# A minibinder against a fungal NAD(P)-binding protein

The target was a fungal NAD(P)-binding protein: MASSIPVILCGRTEGIGAGVIEALKPEIEVIHFILTPEAGKNQIPALLKGDKNVLSDSGLGSKNYERTAEALLLGAGYSEEEIEEMREASKEVKGVPWLRPDTEKPAPPLGPEYGKALVARIKETMNGLAEKGEMGQDAVVWY

The starting binder was: SVKKEIKRLKKLSPDELAKEQAKLAAKMKAAGKPTEDEKQLYTFMYKQYMGKPPPPGQFEYVLQ

Folding the sequences together gives this model.
Amino acid sequence: MASSIPVILCGRTEGIGAGVIEALKPEIEVIHFILTPEAGKNQIPALLKGDKNVLSDSGLGSKNYERTAEALLLGAGYSEEEIEEMREASKEVKGVPWLRPDTEKPAPPLGPEYGKALVARIKETMNGLAEKGEMGQDAVVWY
Amino acid sequence: SVKKEIKRLKKLSPDELAKEQAKLAAKMKAAGKPTEDEKQLYTFMYKQYMGKPPPPGQFEYVLQ
């Protein structure tokens, strides 16, 4: 029963993304990493439908496409319009939570400490969703 | 000058910008306080990466 939660990670920097992926283990498995909103509009719907042949623009992620993501984790730096476009492209697939960072919270300097802070906040938020039975809902959730 | 630095920083990739921000933050933390020029540069880099200005308490967080 102690299995990881498979997720998609969207981030603007692969350096921070790589550290976040490592720090999320073992509880959370990032199967696929997305850099740009354009890639997200195309790849997220396919991944949520269970498409095993989605090509990635990044070397990051386990690429364990036998698993289907149960959440989207987003970093900072995506506009509201970009988020809406990605969500609109995915509106007809089974819903999962889209975790977005609460930008009203101070953050450590970018780099390893920034990634660690985000991971702690993501894990707390996902544990809360799981406890409430809310992992199957299409919602933006702030972490 | 701050204006020259901002022109340089605008051309950086997100990965390069993250490294520059971390470097400046480390310098400010080691000094115990930011200079006014450093505040301007940090604020610019924060907005460029995060899409929004620094929230209240951001500099105090960095200096801890």

All structures and effects on binding described here were computed predictions rather than measurements.

## Contacts along the target's 103–110 loop

In trial 1, predicted affinity following the binder edits Q21V+P55A fell sharply from the starting design, the first baseline. Binder Q21 had packed against target L110 and hydrogen-bonded to its backbone, while binder P55 had rested on target E104 and P106. The variant could not be placed reliably. Valine cannot make that hydrogen bond, a plausible cost, although neither edit was tested alone.

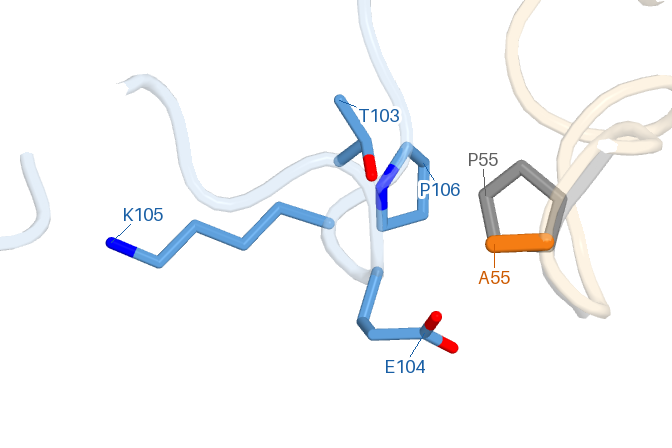
P55A near target E104 and P106, with the old side chain gray, the new one orange and target residues blue. Only one of the repeated predictions is pictured each time, with dashes for its possible hydrogen bonds; the text counts only contacts that most of the models share.

Trial 2 made M50G+K52H: modelled binding deteriorated versus the baseline. Binder M50, in helix 3, had lain against target Y114, and binder loop residue K52 had grazed target T103. No dependable pose emerged. Glycine removes a hydrophobic side chain and tends to loosen helices, but histidine may also have contributed.

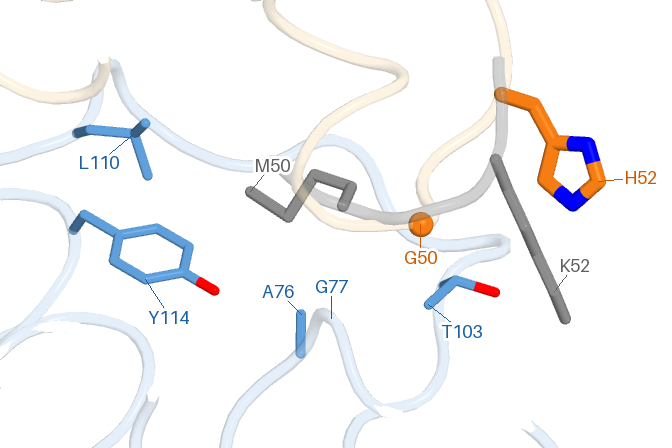
M50G+K52H laid onto the earlier pose, near target T103 and Y114.

Y49N+Y61F, in trial 3, left predicted affinity greatly diminished. Binder Y49 had hydrogen-bonded to target T13 and packed against T13 and L110; binder Y61 had covered target P106, A107 and P108. The new arrangement was uncertain. Losing the ring at 49 was the larger chemical change, though its effect could not be separated from losing the hydroxyl at 61.

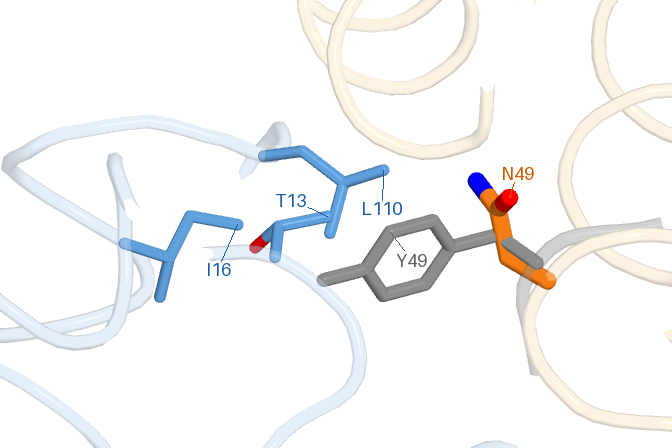
Y49N laid onto the earlier pose, near target T13, I16 and L110.

In trial 4, expected affinity decreased following Y46H+Q58V. Binder Y46 had only brushed target T103 and K105, whereas binder Q58 had packed against target P106 and hydrogen-bonded to the A107 backbone. Valine's inability to keep that bond may have mattered, but there was no trustworthy pose to check. The starting design remained the baseline.

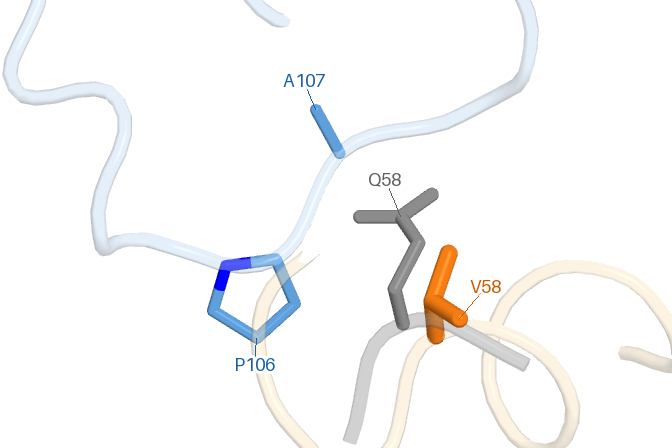
Q58V beside target P106 and A107.

Trial 5 made K52Y: predicted binding improved greatly over the baseline. Where lysine had scarcely reached target T103, tyrosine packed against it. Nearby, binder M50 gained contact with target A76 and a backbone-to-backbone hydrogen bond with target G77. A broad, rigid ring probably offered threonine a better surface than a flexible, charged chain did. This design became the baseline.

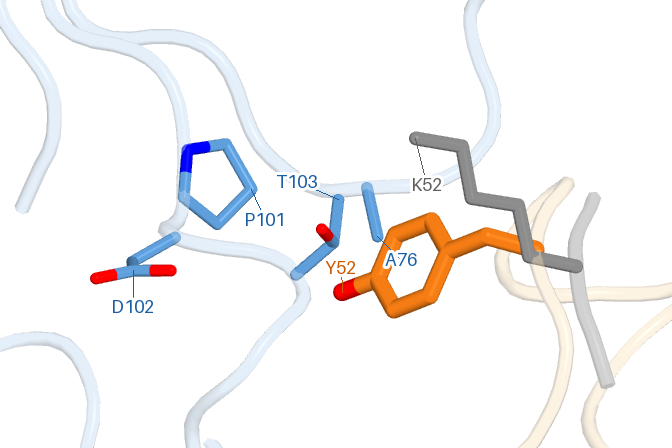
K52Y near target A76, P101, D102 and T103.

Q21W, in trial 6, left computed affinity far below the new baseline. Glutamine had hydrogen-bonded to the backbone of target L110, and the tryptophan variant found no convincing placement. The bulky indole was probably a poor fit where a slender polar group had approached the main chain.

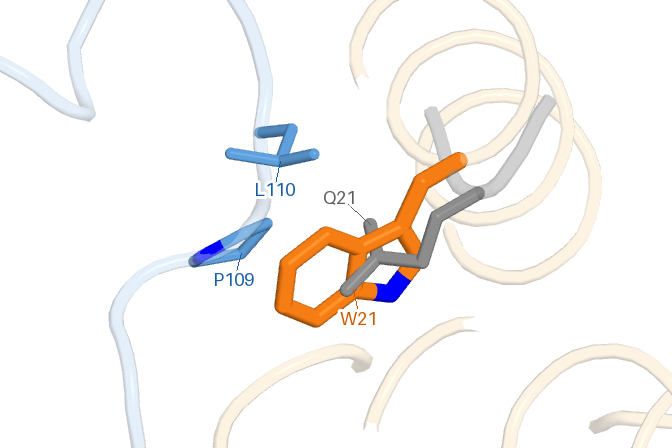
Q21W beside target P109 and L110.

## Binder helix 3 and the adjoining loop

In trial 7, predicted affinity dropped steeply following Y46W+Y52F. Binder position 46 exchanged a glancing contact with target K105 for one with A107. Binder F52 still packed against target T103, and binder P55 gained contact with target K105. These contacts did not explain the drop; either the added bulk or the missing hydroxyl could have been responsible.

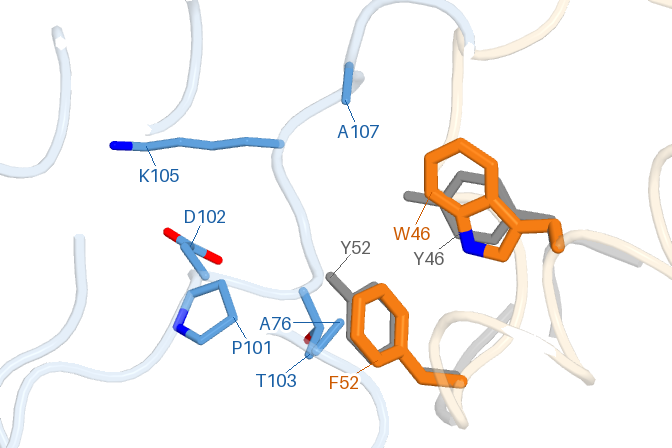
Y46W+Y52F near target T103, K105 and A107.

Trial 8 made Y49T+Y52G: modelled binding deteriorated severely. Binder T49 still reached target L110 but lost both packing and hydrogen bonding with target T13, and binder G52 made no lasting contact. Binder Q21 also lost its bond to target L110, and binder P55 left target P106. Removing both rings seemed to loosen the interface beyond the edited sites.

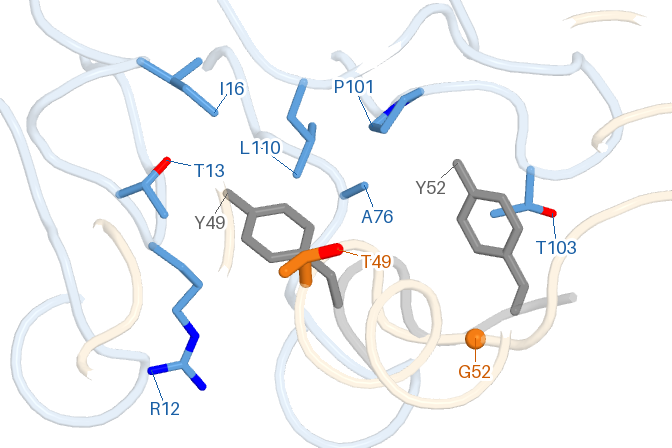
Y49T+Y52G near target T13, T103 and L110.

Q48W, in trial 9, left predicted affinity about the same. Neither glutamine nor tryptophan made persistent contact with the target, which probably explained why so large a change was tolerated. The edit was not kept.

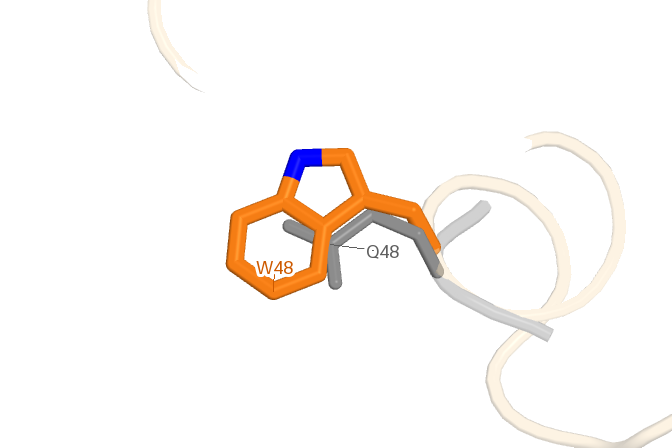
Q48W, with no target residue close enough to be drawn.

In trial 10, expected affinity fell sharply following M50F+Y52P. Binder M50 had contacted target A76, G77 and Y114, and binder Y52 had rested on target T103. The variant had no well-defined pose. Proline removes the ring and restricts the loop's backbone, but the pair could not show what either edit did alone.

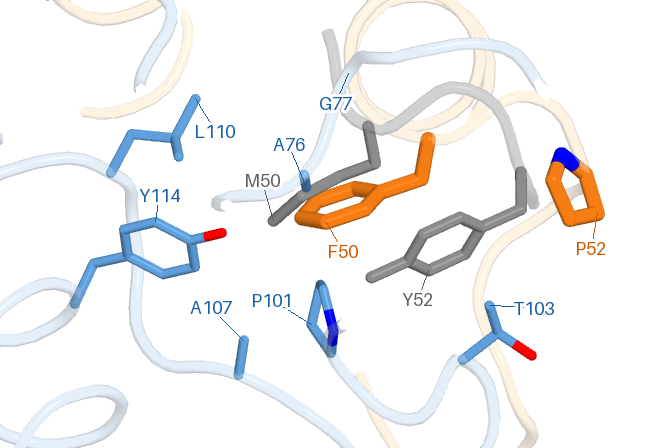
M50F+Y52P laid onto the earlier pose, near target A76, G77, T103 and Y114.

## Around target P109 and L110

Trial 11 made Q21Y: predicted binding was far weaker than the baseline's. Tyrosine kept the packing against target L110 but lost the hydrogen bond to its backbone. Together with Q21W, this suggested that aromatic bulk could not replace a well-placed polar group here.

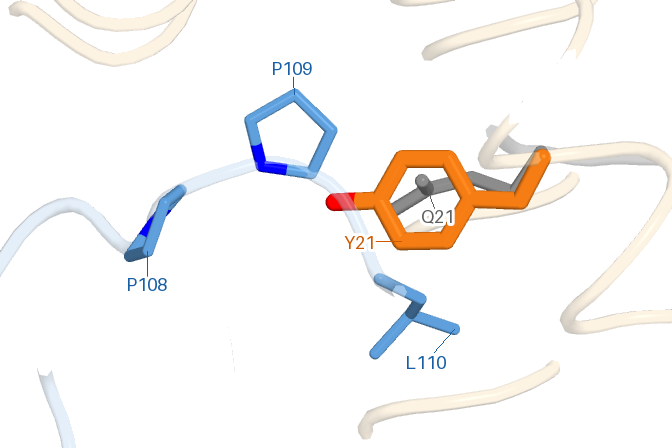
Q21Y beside target P108, P109 and L110.

Q21E+Y49F, in trial 12, improved computed affinity over the baseline. Glutamate, close to glutamine in shape, preserved both the packing and the backbone hydrogen bond at target L110. Phenylalanine gave up the hydrogen bond to target T13 but still packed against T13 and L110, suggesting that the ring mattered more than the hydroxyl. No new contact explained the gain, and neither edit could be credited alone. Both entered the baseline.

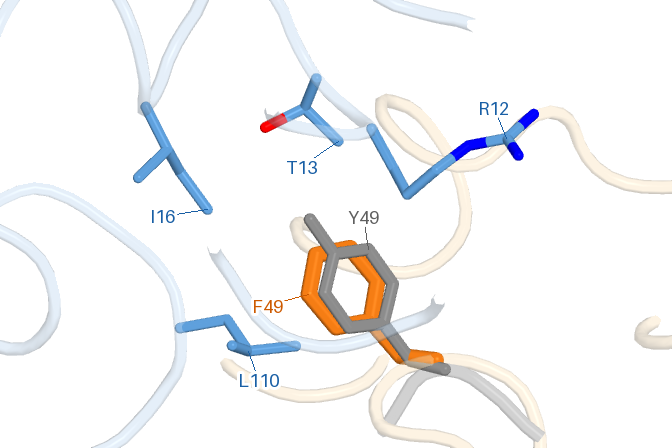
Y49F near target R12, T13, I16 and L110.

In trial 13, predicted affinity increased following A25V+M50F. Binder V25 stayed against target P109. Binder F50 kept target A76 and Y114 and added A107 and L110, though the backbone bond with G77 disappeared. Binder D15 gained hydrogen bonds to the backbone of target E14 and G15, binder Q58 shifted its packing from target P106 to A107, and binder P55 left target E104 and P106.

Fuller hydrophobic packing and the new bonds plausibly outweighed the losses. Both edits were carried forward, and the result pointed toward Y52P as the likelier problem in trial 10, although the background differed.

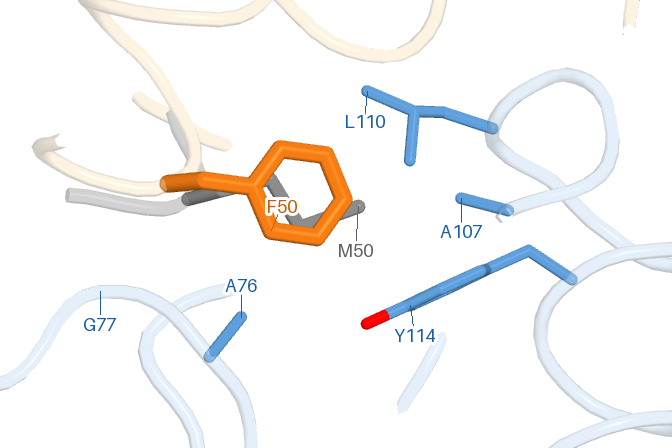
M50F among target A76, G77, A107, L110 and Y114.

## Around target R12 and T13, and the interface rim

Trial 14 made P14V+V62A: modelled binding deteriorated greatly. Binder P14 had packed against target R12, and binder V62 against target P109. The variant could not be positioned with confidence. Alanine offers less surface, and replacing proline may have altered helix 2, but their effects were not separated.

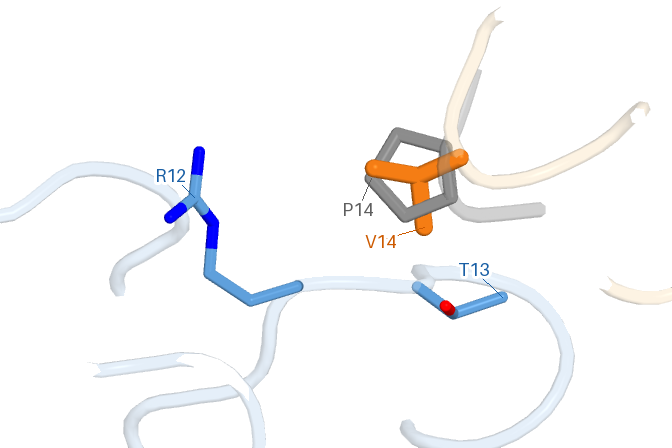
P14V beside target R12 and T13.

F49R+Y52E, in trial 15, left predicted affinity much diminished. Binder F49 had bridged target T13 and L110, while binder Y52 had covered target T103. No reliable pose remained. Charged side chains were probably poor substitutes for rings against these uncharged residues, since burying a charge means stripping away its water.

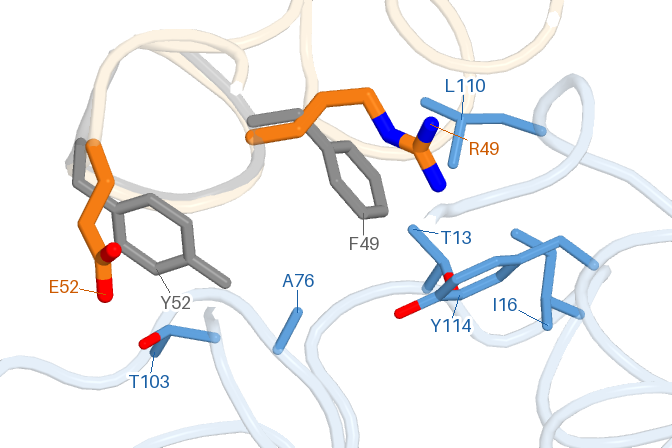
F49R+Y52E laid onto the earlier pose, near target T13, T103 and L110.

In trial 16, expected affinity fell steeply following Y46Q. Tyrosine had only skimmed target T103 and A107, yet without it the binder's placement became uncertain. Such light contacts did not explain the loss. The ring may have supported the binder's own fold or positioned its neighbours.

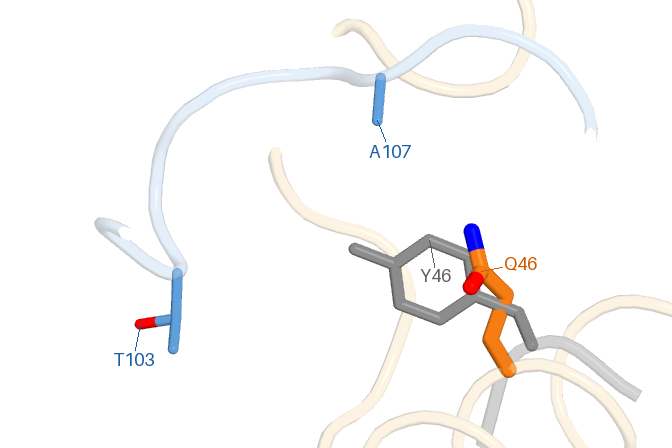
Y46Q near target T103 and A107.

Trial 17 made P14W: predicted binding held roughly steady. Tryptophan kept the contact with target R12 and also reached G77. Binder F49 gained target A76, while binder V62 lost target P109. Gains and losses may have cancelled, and the baseline kept proline.

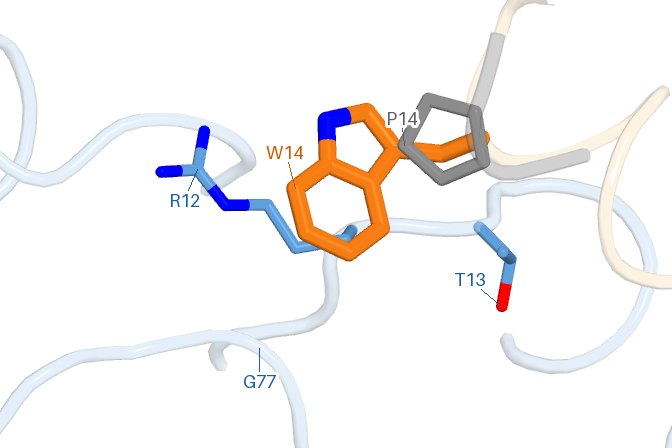
P14W near target R12, T13 and G77.

F49L, in trial 18, left computed affinity far below the baseline. Leucine touched target L110 but no longer T13, and binder P14 lost target R12. Three earlier interactions returned without compensating: binder position 50's backbone bond with target G77, and the packing of binder P55 and Q58 against target E104 and P106, respectively. Hydrophobicity alone seemed insufficient at 49 without the reach of a ring.

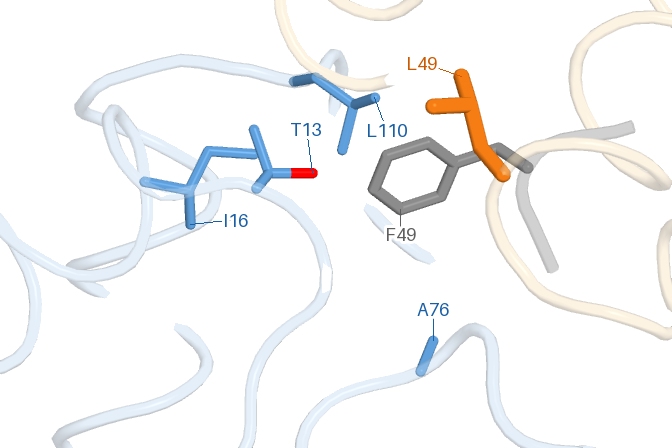
F49L near target T13, I16, A76 and L110.

## The whole interface

The best design came from trial 13, carried Q21E+A25V+Y49F+M50F+K52Y, and was predicted to bind far better than the start.

Its sequence was: SVKKEIKRLKKLSPDELAKEEAKLVAKMKAAGKPTEDEKQLYTFMYKQFFGYPPPPGQFEYVLQ

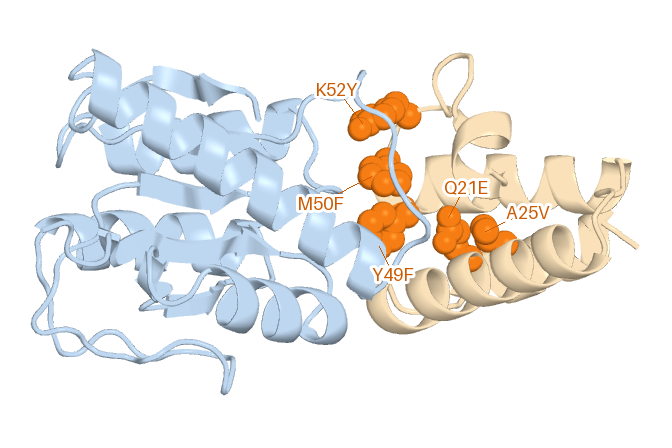
The final complex, with the target pale blue, the binder pale orange and side chains that differ from the start as orange spheres.

The predictions favored three aromatic binder residues: F49 spanning target T13 and L110, F50 against target A76, A107, L110 and Y114, and Y52 on target T103. Only the gain from K52Y was isolated by a single edit.

Around these rings, they favored polar side chains that could hydrogen-bond to the target's backbone: binder E21 or Q21 to L110, binder D15 to E14 and G15, and binder Q58 to A107. Nonpolar packing completed the interface, with binder V25 and V62 on target P109, and binder Y61 along target P106 to P108. Tryptophan was tolerated without benefit at binder positions 14 and 48.

The predictions disfavored aromatics at binder position 21, leucine at 49 and glutamine in place of Y46, despite that tyrosine's faint contacts. On the weaker evidence of paired edits, they also argued against small polar or charged residues at 49, glycine at 50, other rings at 46 and any of the tested replacements for Y52.